# Reading a nanobody interface with an integrase DNA-binding domain protein

The target is an integrase DNA-binding domain-containing protein from Alteromonadales, and the sequence used here may be one domain of it. The site spans several strands, nearby loops and a helix.

Target sequence: MGLTSSQLQKLLNKIHDKPFELSDRDSLGVRVSAKGKVAWQYRFRINKKSDRVTLGYYPDITIADARLKVPLLRGSVRQIMAEN

Starting nanobody (VHH): EVQLVESGGGVVQPGGSLRLSCAASGFDIIFFSMYWYRQAAGIERELIASILLGRLIDYVDSVKGRFTISRDNSENTMYLQMNSLRAEDTGLYYCAKEASEDEDTGDDLDDLPIVWGQGTLVTVSS

In silico complex, binder last:
Amino acid sequence: MGLTSSQLQKLLNKIHDKPFELSDRDSLGVRVSAKGKVAWQYRFRINKKSDRVTLGYYPDITIADARLKVPLLRGSVRQIMAEN
Amino acid sequence: EVQLVESGGGVVQPGGSLRLSCAASGFDIIFFSMYWYRQAAGIERELIASILLGRLIDYVDSVKGRFTISRDNSENTMYLQMNSLRAEDTGLYYCAKEASEDEDTGDDLDDLPIVWGQGTLVTVSS
Repeated sequence: MGLTSSQLQKLLNKIHDKPFELSDRDSLGVRVSAKGKVAWQYRFRINKKSDRVTLGYYPDITIADARLKVPLLRGSVRQIMAEN
Repeated sequence: EVQLVESGGGVVQPGGSLRLSCAASGFDIIFFSMYWYRQAAGIERELIASILLGRLIDYVDSVKGRFTISRDNSENTMYLQMNSLRAEDTGLYYCAKEASEDEDTGDDLDDLPIVWGQGTLVTVSS
């Protein structure tokens, strides 16, 4: 269960009313711009503040590439929480 | 007020080096993901380097081994060291910050959740 290339290709370079987000799994998702740019995002919370990071853009960063970054990002978030 | 001010751009010969600076104010760079983008004429802005979560550094393939991102937390400044410059590196270079929820108004430049500087011009020509 998660995002597929077919889903993302239908959204890519298409006009949308407003930017929106779709979730993959493990806090990974995409933000789709009104012009159809597809940005990979990882969302997290530190000290009750929500935040996000942009990993790069589909299709330059594939679904598999984005998913491979998640364990590193999760580890980094844990480290930041432990230091604070 | 969040501000990002790029500097260090200029004209260099192929094979030359430049160091770009991004002075940040209104936030601490250690708490945010920071990015370098560039824009050649007639092309959309291209993400080239990032520091994610203050510690994970990533580059696109076209600059790996030639460009190095770094920061000086005491000066609240991010840098991009550009070595072995090529003609195709010519463009406007922007530093950028991940927008916080308060900063994300839906009026994104290129529809991105990013806060931008004004850019610094790099020209690589003989």

All structures and all changes in binding described here are computed predictions, and none has been checked by experiment. Residues are numbered sequentially along each chain, not by an antibody scheme. Each mutant is made from the best design so far and ranked against it. Edits are always to the binder, whose recognition loops are CDR1, CDR2 and CDR3.

## Arginine 55 to valine

Q: What happens when a long, charged CDR2 side chain becomes short and nonpolar?

A: The valine mutant ranks better and is carried forward. Arg55 lies against the target's Ser76 and Ile80 and forms a salt bridge with Glu83, whereas valine keeps only Ser76. The binder shifts: its Phe31 reaches target Ile80, its Leu56 meets Lys69, and its Leu53 backbone hydrogen-bonds to Ser76. These gains may outweigh the lost bridge and the hydrogen bonds that framework Tyr35 and Tyr37 give up.

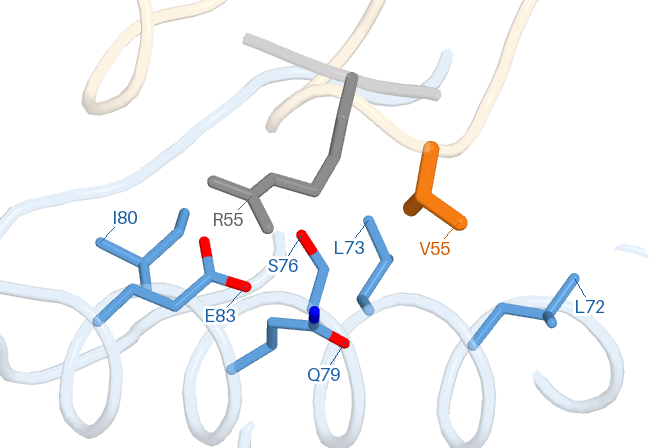
Arginine 55 (gray) to valine (orange), with target residues including Ser76, Ile80 and Glu83 in blue. In every panel, a dashed line is a polar contact in that particular model; the text counts only contacts that most of the models share.

## Aspartate 102 to glycine

Q: How does removing this CDR3 side chain affect the design?

A: Glycine is predicted to be deleterious, so aspartate stays. Asp102 forms a salt bridge with target Lys49, while glycine makes no lasting contact. The binder's Glu98 and Asp104 also lose their bridges to target Arg52. Lost charge pairing is a likely cause, perhaps with added loop flexibility.

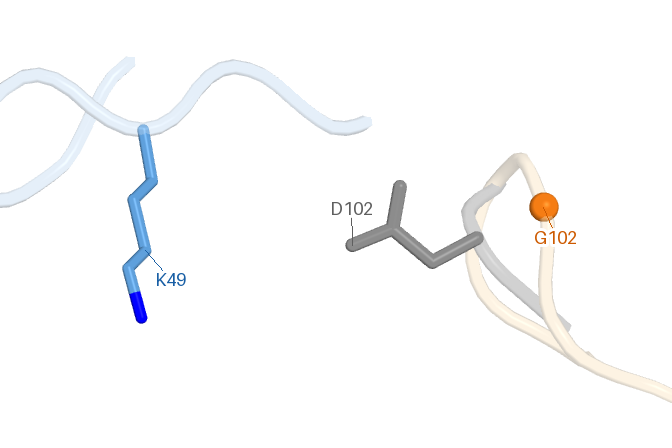
Aspartate 102 to glycine, beside target Lys49.

## Glutamate 101 to histidine

Q: What does a histidine ring do in place of this CDR3 acid?

A: It ranks far worse and is dropped. Glu101 pairs with the target's Arg43, rests against Arg52 and hydrogen-bonds through its backbone to Asp51, although it sits near the negative charges of Glu21 and Asp51. The mutant cannot be placed reliably on the target, so there are no new contacts to explain the result.

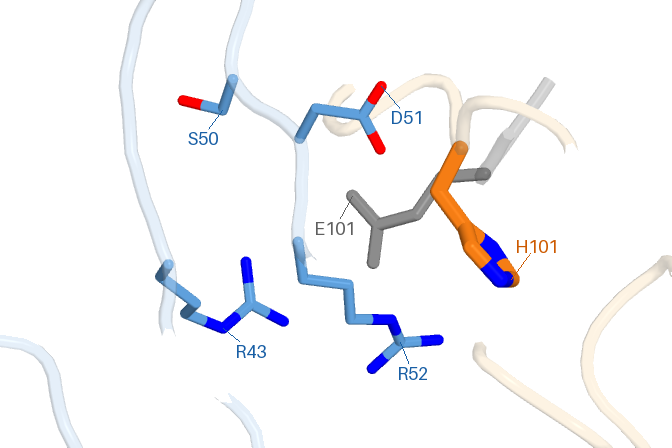
Glutamate 101 to histidine, with target Arg43, Asp51 and Arg52.

## Aspartate 111 to glutamate

Q: Does lengthening this CDR3 acid by one carbon matter?

A: The edit is predicted to be neutral and is not kept. Aspartate only grazes the target's Lys37 and Tyr57, and glutamate grazes Tyr57 alone, so little seems to be at stake.

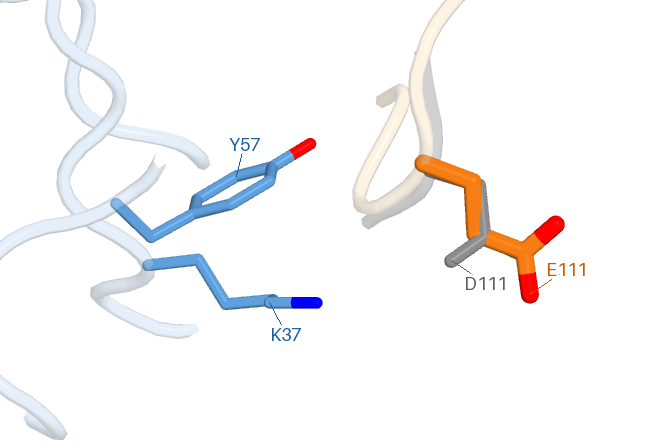
Aspartate 111 to glutamate, near target Lys37 and Tyr57.

## Phenylalanine 31 to isoleucine

Q: How does a branched side chain compare with an aromatic ring in CDR1?

A: Isoleucine outperforms phenylalanine in silico and joins the best design so far. The ring contacts the target's Ile46 and Ile80, while isoleucine settles against Phe44 and Ile46. Both side chains are hydrophobic, so the gain probably reflects a better fit to this nonpolar strand surface.

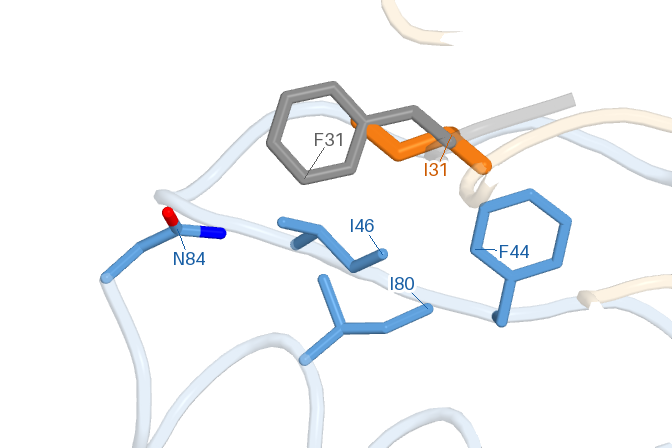
Phenylalanine 31 to isoleucine, among target Phe44, Ile46 and Ile80.

## Leucine 52 to valine

Q: What follows from shortening this hydrophobic CDR2 residue?

A: Valine gives a better predicted binder and is retained. Its contact moves from target Leu55 to Val53, and the binder's Asp110 gains a hydrogen bond to the backbone of target Lys35. Valine branches close to the backbone, which may suit close packing against the strand.

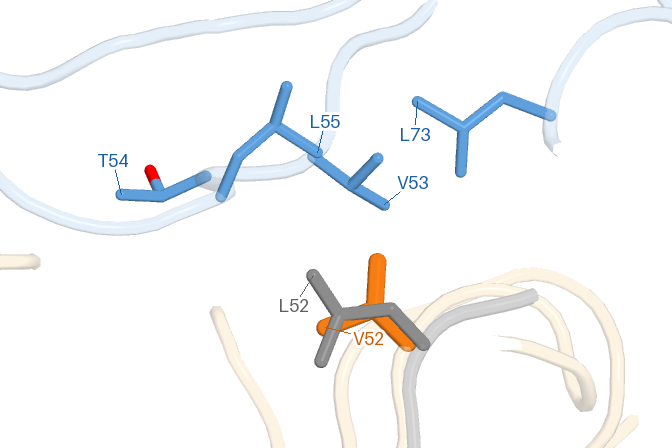
Leucine 52 to valine, with target Val53, Thr54, Leu55 and Leu73.

## Alanine 99 to leucine

Q: What does extra bulk do at this CDR3 position?

A: The leucine mutant ranks about the same, and alanine stays. Either residue hydrogen-bonds to target Arg52 through its backbone, which needs no particular side chain. Leucine adds no packing, and the bond from binder Asp110 to target Lys35 disappears without evident cost.

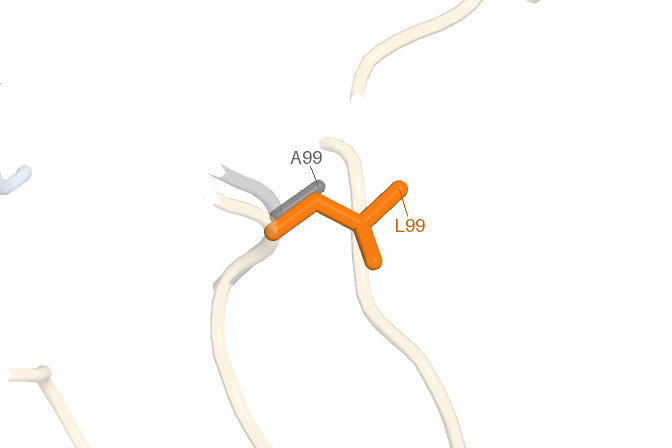
Alanine 99 to leucine, with no target residue near enough to draw.

## Aspartate 108 to tyrosine

Q: How does an aromatic residue fare in place of this CDR3 acid?

A: Tyrosine is predicted to be neutral and is left out. Aspartate skims the target's Pro19 and Arg31, and tyrosine finds no stable partner. Changes elsewhere may offset one another: binder Asp110 trades target Lys35 for Lys37 and Tyr57, while binder Asp104 loses its bridge to Arg52.

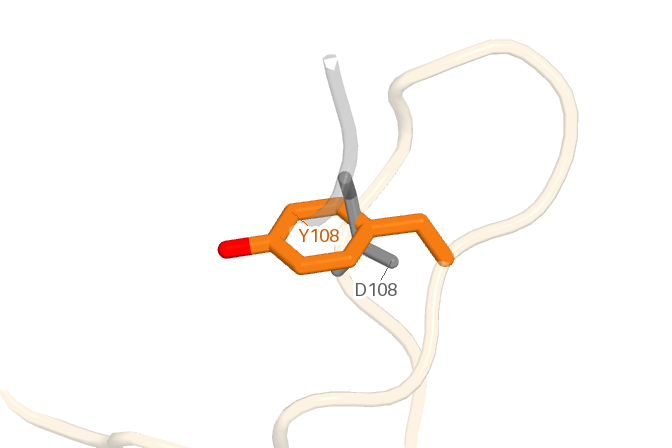
Aspartate 108 to tyrosine, with the old binder overlaid on the new pose and no target residue close enough to show.

## Valine 55 to isoleucine

Q: Does one more carbon against the target's helix change anything?

A: Isoleucine ranks level with valine, which remains. Valine touches the target's Leu72 and Ser76, and isoleucine only Ser76, so the added carbon brings no new partner.

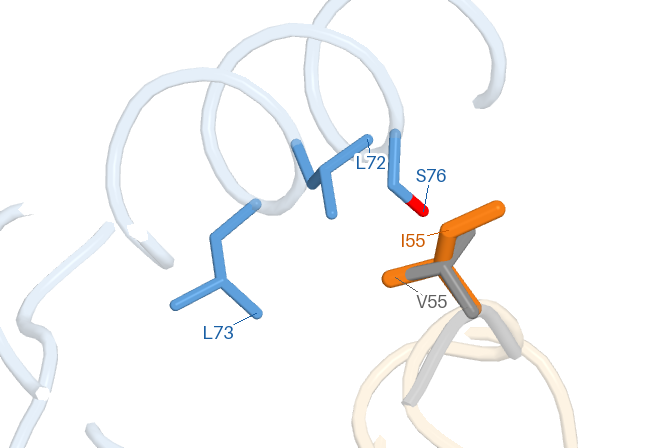
Valine 55 to isoleucine, beside target Leu72, Leu73 and Ser76.

## Leucine 109 to methionine

Q: What comes of a more flexible nonpolar side chain here in CDR3?

A: Methionine performs about equally in silico and is not adopted. Both residues lean on target Pro19, which may be why they rank alike, even though methionine lacks leucine's backbone-to-backbone hydrogen bond with target Ala34.

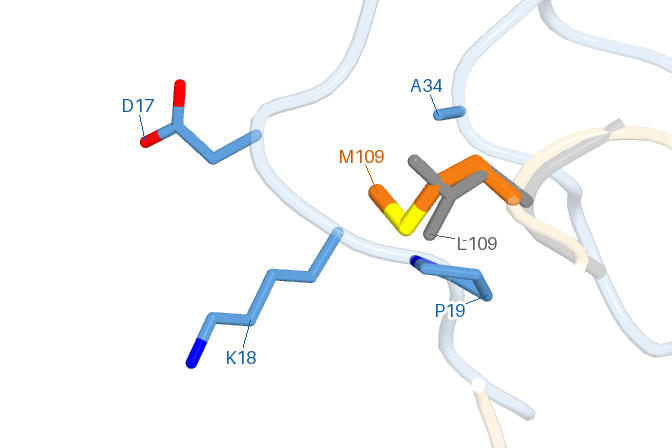
Leucine 109 to methionine, near target Pro19 and Ala34.

## Aspartate 111 to glutamate, alongside Ile31 and Val52

Q: How does this edit fare now that the binder has changed?

A: Glutamate again ranks about the same and is set aside. Asp111 now forms a salt bridge with target Lys37, which glutamate reduces to a glancing contact. A bridge seen in a model can apparently contribute little, perhaps because water competes for both charges.

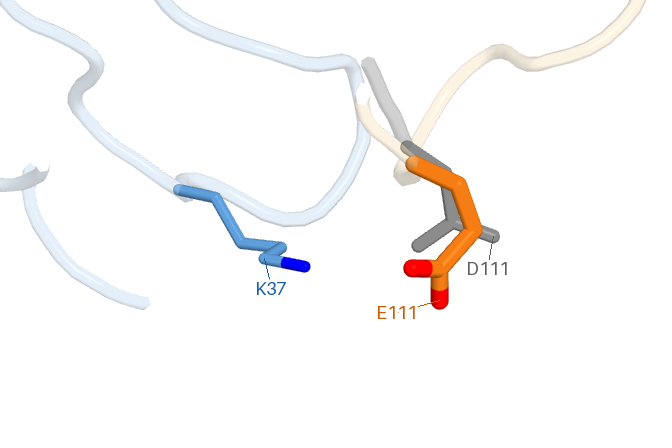
Aspartate 111 to glutamate, beside target Lys37.

## Serine 33 to alanine

Q: What is the effect of removing a hydroxyl from CDR1?

A: Alanine is predicted to be beneficial and is carried forward. Serine hydrogen-bonds to the backbone of target Thr54, while alanine merely brushes Val53. The contacts alone do not explain the gain. Possibly the bond does not repay the cost of stripping water from the hydroxyl.

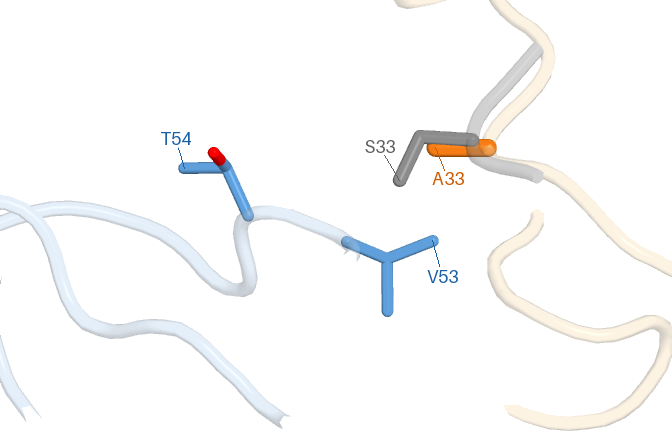
Serine 33 to alanine, with target Val53 and Thr54.

## Glutamate 101 to threonine

Q: How does a small, uncharged polar residue do at this position?

A: Threonine leaves the ranking essentially unchanged, so glutamate stays. It keeps the backbone bond to target Asp51 and lies against Asp51 and Arg52. The bridge to target Arg43 goes, but so does the likely repulsion from Glu21 and Asp51, and the two may cancel. Losing that bridge is therefore unlikely to explain the histidine result by itself.

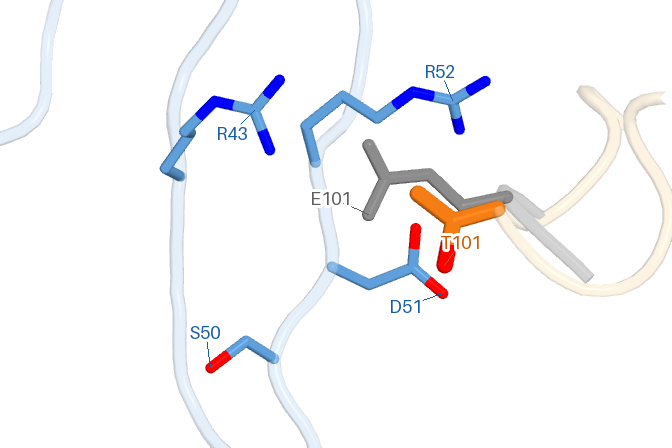
Glutamate 101 to threonine, with target Arg43, Asp51 and Arg52.

## Glutamate 98 to lysine

Q: What happens when the charge near the start of CDR3 is reversed?

A: The lysine mutant is a far poorer predicted binder and is discarded. Glu98 sits against the target's Val53 and Thr54 and hydrogen-bonds to both the backbone and side chain of Thr54. Lysine's charged tip cannot accept hydrogen bonds, and it hardly contacts Thr54. The binder shifts, and its Ala99 and Glu101 lose contacts with target Arg52, suggesting that Glu98 anchors the loop.

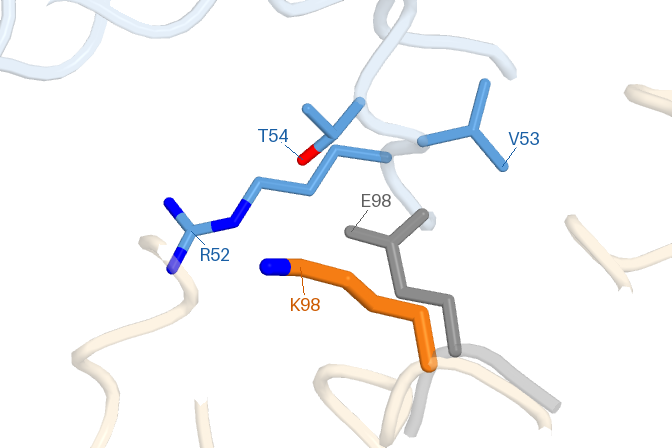
Glutamate 98 to lysine, facing target Arg52, Val53 and Thr54.

## Isoleucine 31 to leucine and phenylalanine 32 to leucine

Q: What do two neighboring leucines do in CDR1?

A: Together they are predicted to be neutral, and neither is kept. Position 31 exchanges the target's Phe44 and Ile46 for Ile80, while position 32 stays in faint contact with Asp51 and Val53. Binder Asp108 gains a backbone hydrogen bond to target Arg31. One hydrophobic contact may substitute for another, but the edits cannot be judged separately.

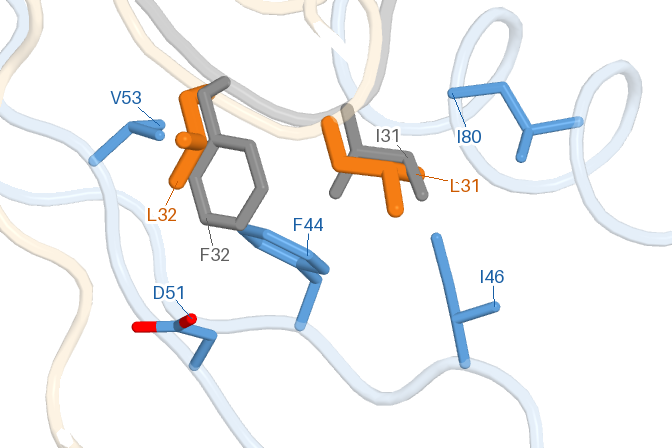
Isoleucine 31 to leucine and phenylalanine 32 to leucine, with target Phe44, Ile46, Asp51, Val53 and Ile80.

## Phenylalanine 32 to glycine and aspartate 102 to glutamate

Q: What results from removing a CDR1 ring while lengthening a CDR3 acid?

A: The pair ranks better, and both edits are retained. Phe32 has only marginal contact with the target's Asp51 and Val53, and glycine still grazes Val53. Glu102 preserves the bridge to target Lys49. Less bulk or longer reach could help, but the contacts change little and neither edit can be credited alone.

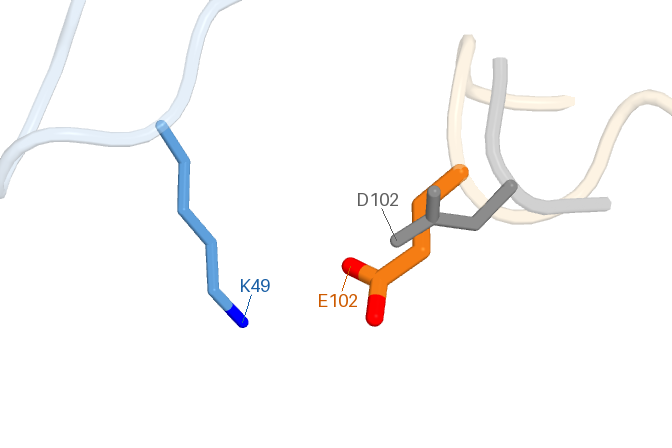
Aspartate 102 to glutamate, beside target Lys49.

## Leucine 53 to glutamine and valine 55 to histidine

Q: How does the design respond to two polar residues in CDR2?

A: This mutant underperforms by a wide margin in silico and is dropped. Leu53 nestles among the target's Tyr42, Phe44, Val53 and Leu73, and glutamine loses all that packing. Histidine keeps valine's contact with target Ser76 but not Leu72. Both new residues add hydrogen bonds to Ser76, which apparently cannot replace hydrophobic burial, though each edit's share of the loss is unknown.

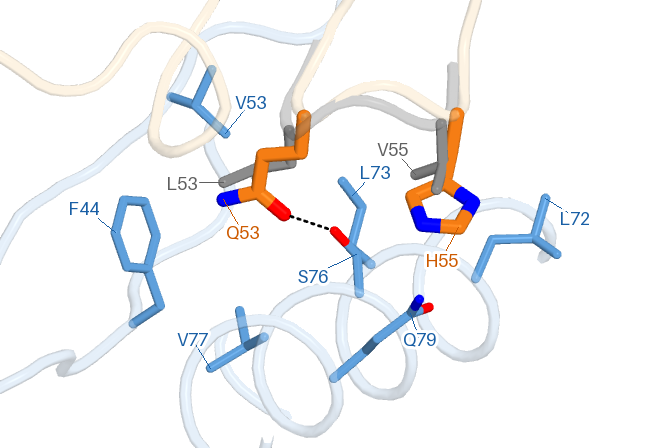
Leucine 53 to glutamine and valine 55 to histidine, with target Phe44, Val53, Leu72, Leu73 and Ser76.

## Serine 100 to tyrosine

Q: What does a large ring do at a lightly engaged CDR3 position?

A: Tyrosine ranks far worse, so serine stays. Serine just skims the target's Asp51 and Arg52, whereas tyrosine lies on Arg52 and hydrogen-bonds to Gln41 and Thr54. However, binder Ala99 loses its backbone bond to target Arg52, binder Glu101 its bridge to Arg43, and binder Leu53 its contact with Tyr42. The ring probably gains its contacts by disturbing the surrounding fit.

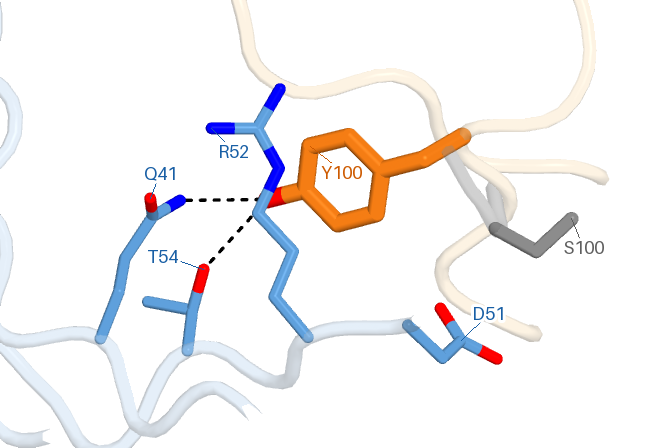
Serine 100 to tyrosine, among target Gln41, Asp51, Arg52 and Thr54.

## The resulting design

The best design overall carries Ile31, Gly32, Ala33, Val52, Val55 and Glu102. It ranks far better than the start, and its interface is predicted with confidence.

Final sequence: EVQLVESGGGVVQPGGSLRLSCAASGFDIIIGAMYWYRQAAGIERELIASIVLGVLIDYVDSVKGRFTISRDNSENTMYLQMNSLRAEDTGLYYCAKEASEEEDTGDDLDDLPIVWGQGTLVTVSS

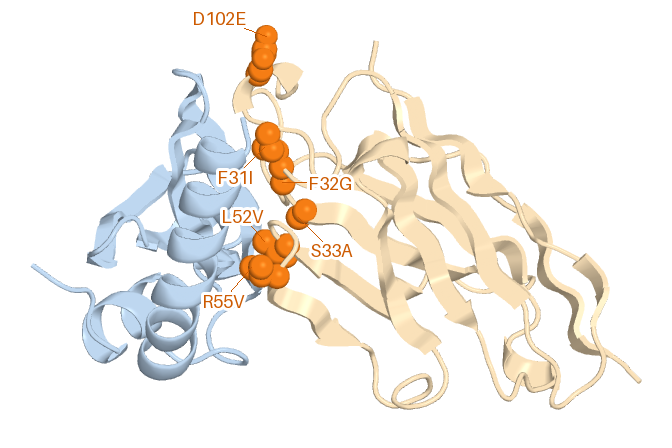
The whole final complex, with the target pale blue, the binder pale orange and the side chains that differ from the start as orange spheres.

## What this target wants from a binder

The predictions favor aliphatic side chains where the target's strands meet its helix. Binder Leu53 sits among Tyr42, Phe44, Val53 and Leu73, and binder Ile31 covers Phe44, Ile46 and Ile80. The binder's compact Val52 and Val55, with Leu56, extend this patch. Alanine is preferred to serine at 33, while glycine at 32 is supported only together with Glu102.

Along the strands, the predictions favor an acidic CDR3 that also makes backbone hydrogen bonds. The binder needs a hydrogen-bond acceptor such as glutamate at 98 for target Thr54, a small residue at 100, and an acid at 102 for target Lys49. Its backbone at 99 and 101 meets the target's Arg52 and Asp51, with glutamate or threonine serving at 101. Binder positions 99, 108, 109 and 111 tolerate the edits tried without benefiting.

The predictions argue against lysine at 98, tyrosine at 100, histidine at 101, glycine at 102, and making 53 and 55 polar together. Extra hydrogen bonds are not expected to help when they come at the cost of hydrophobic packing or the fit of CDR3 along the strands.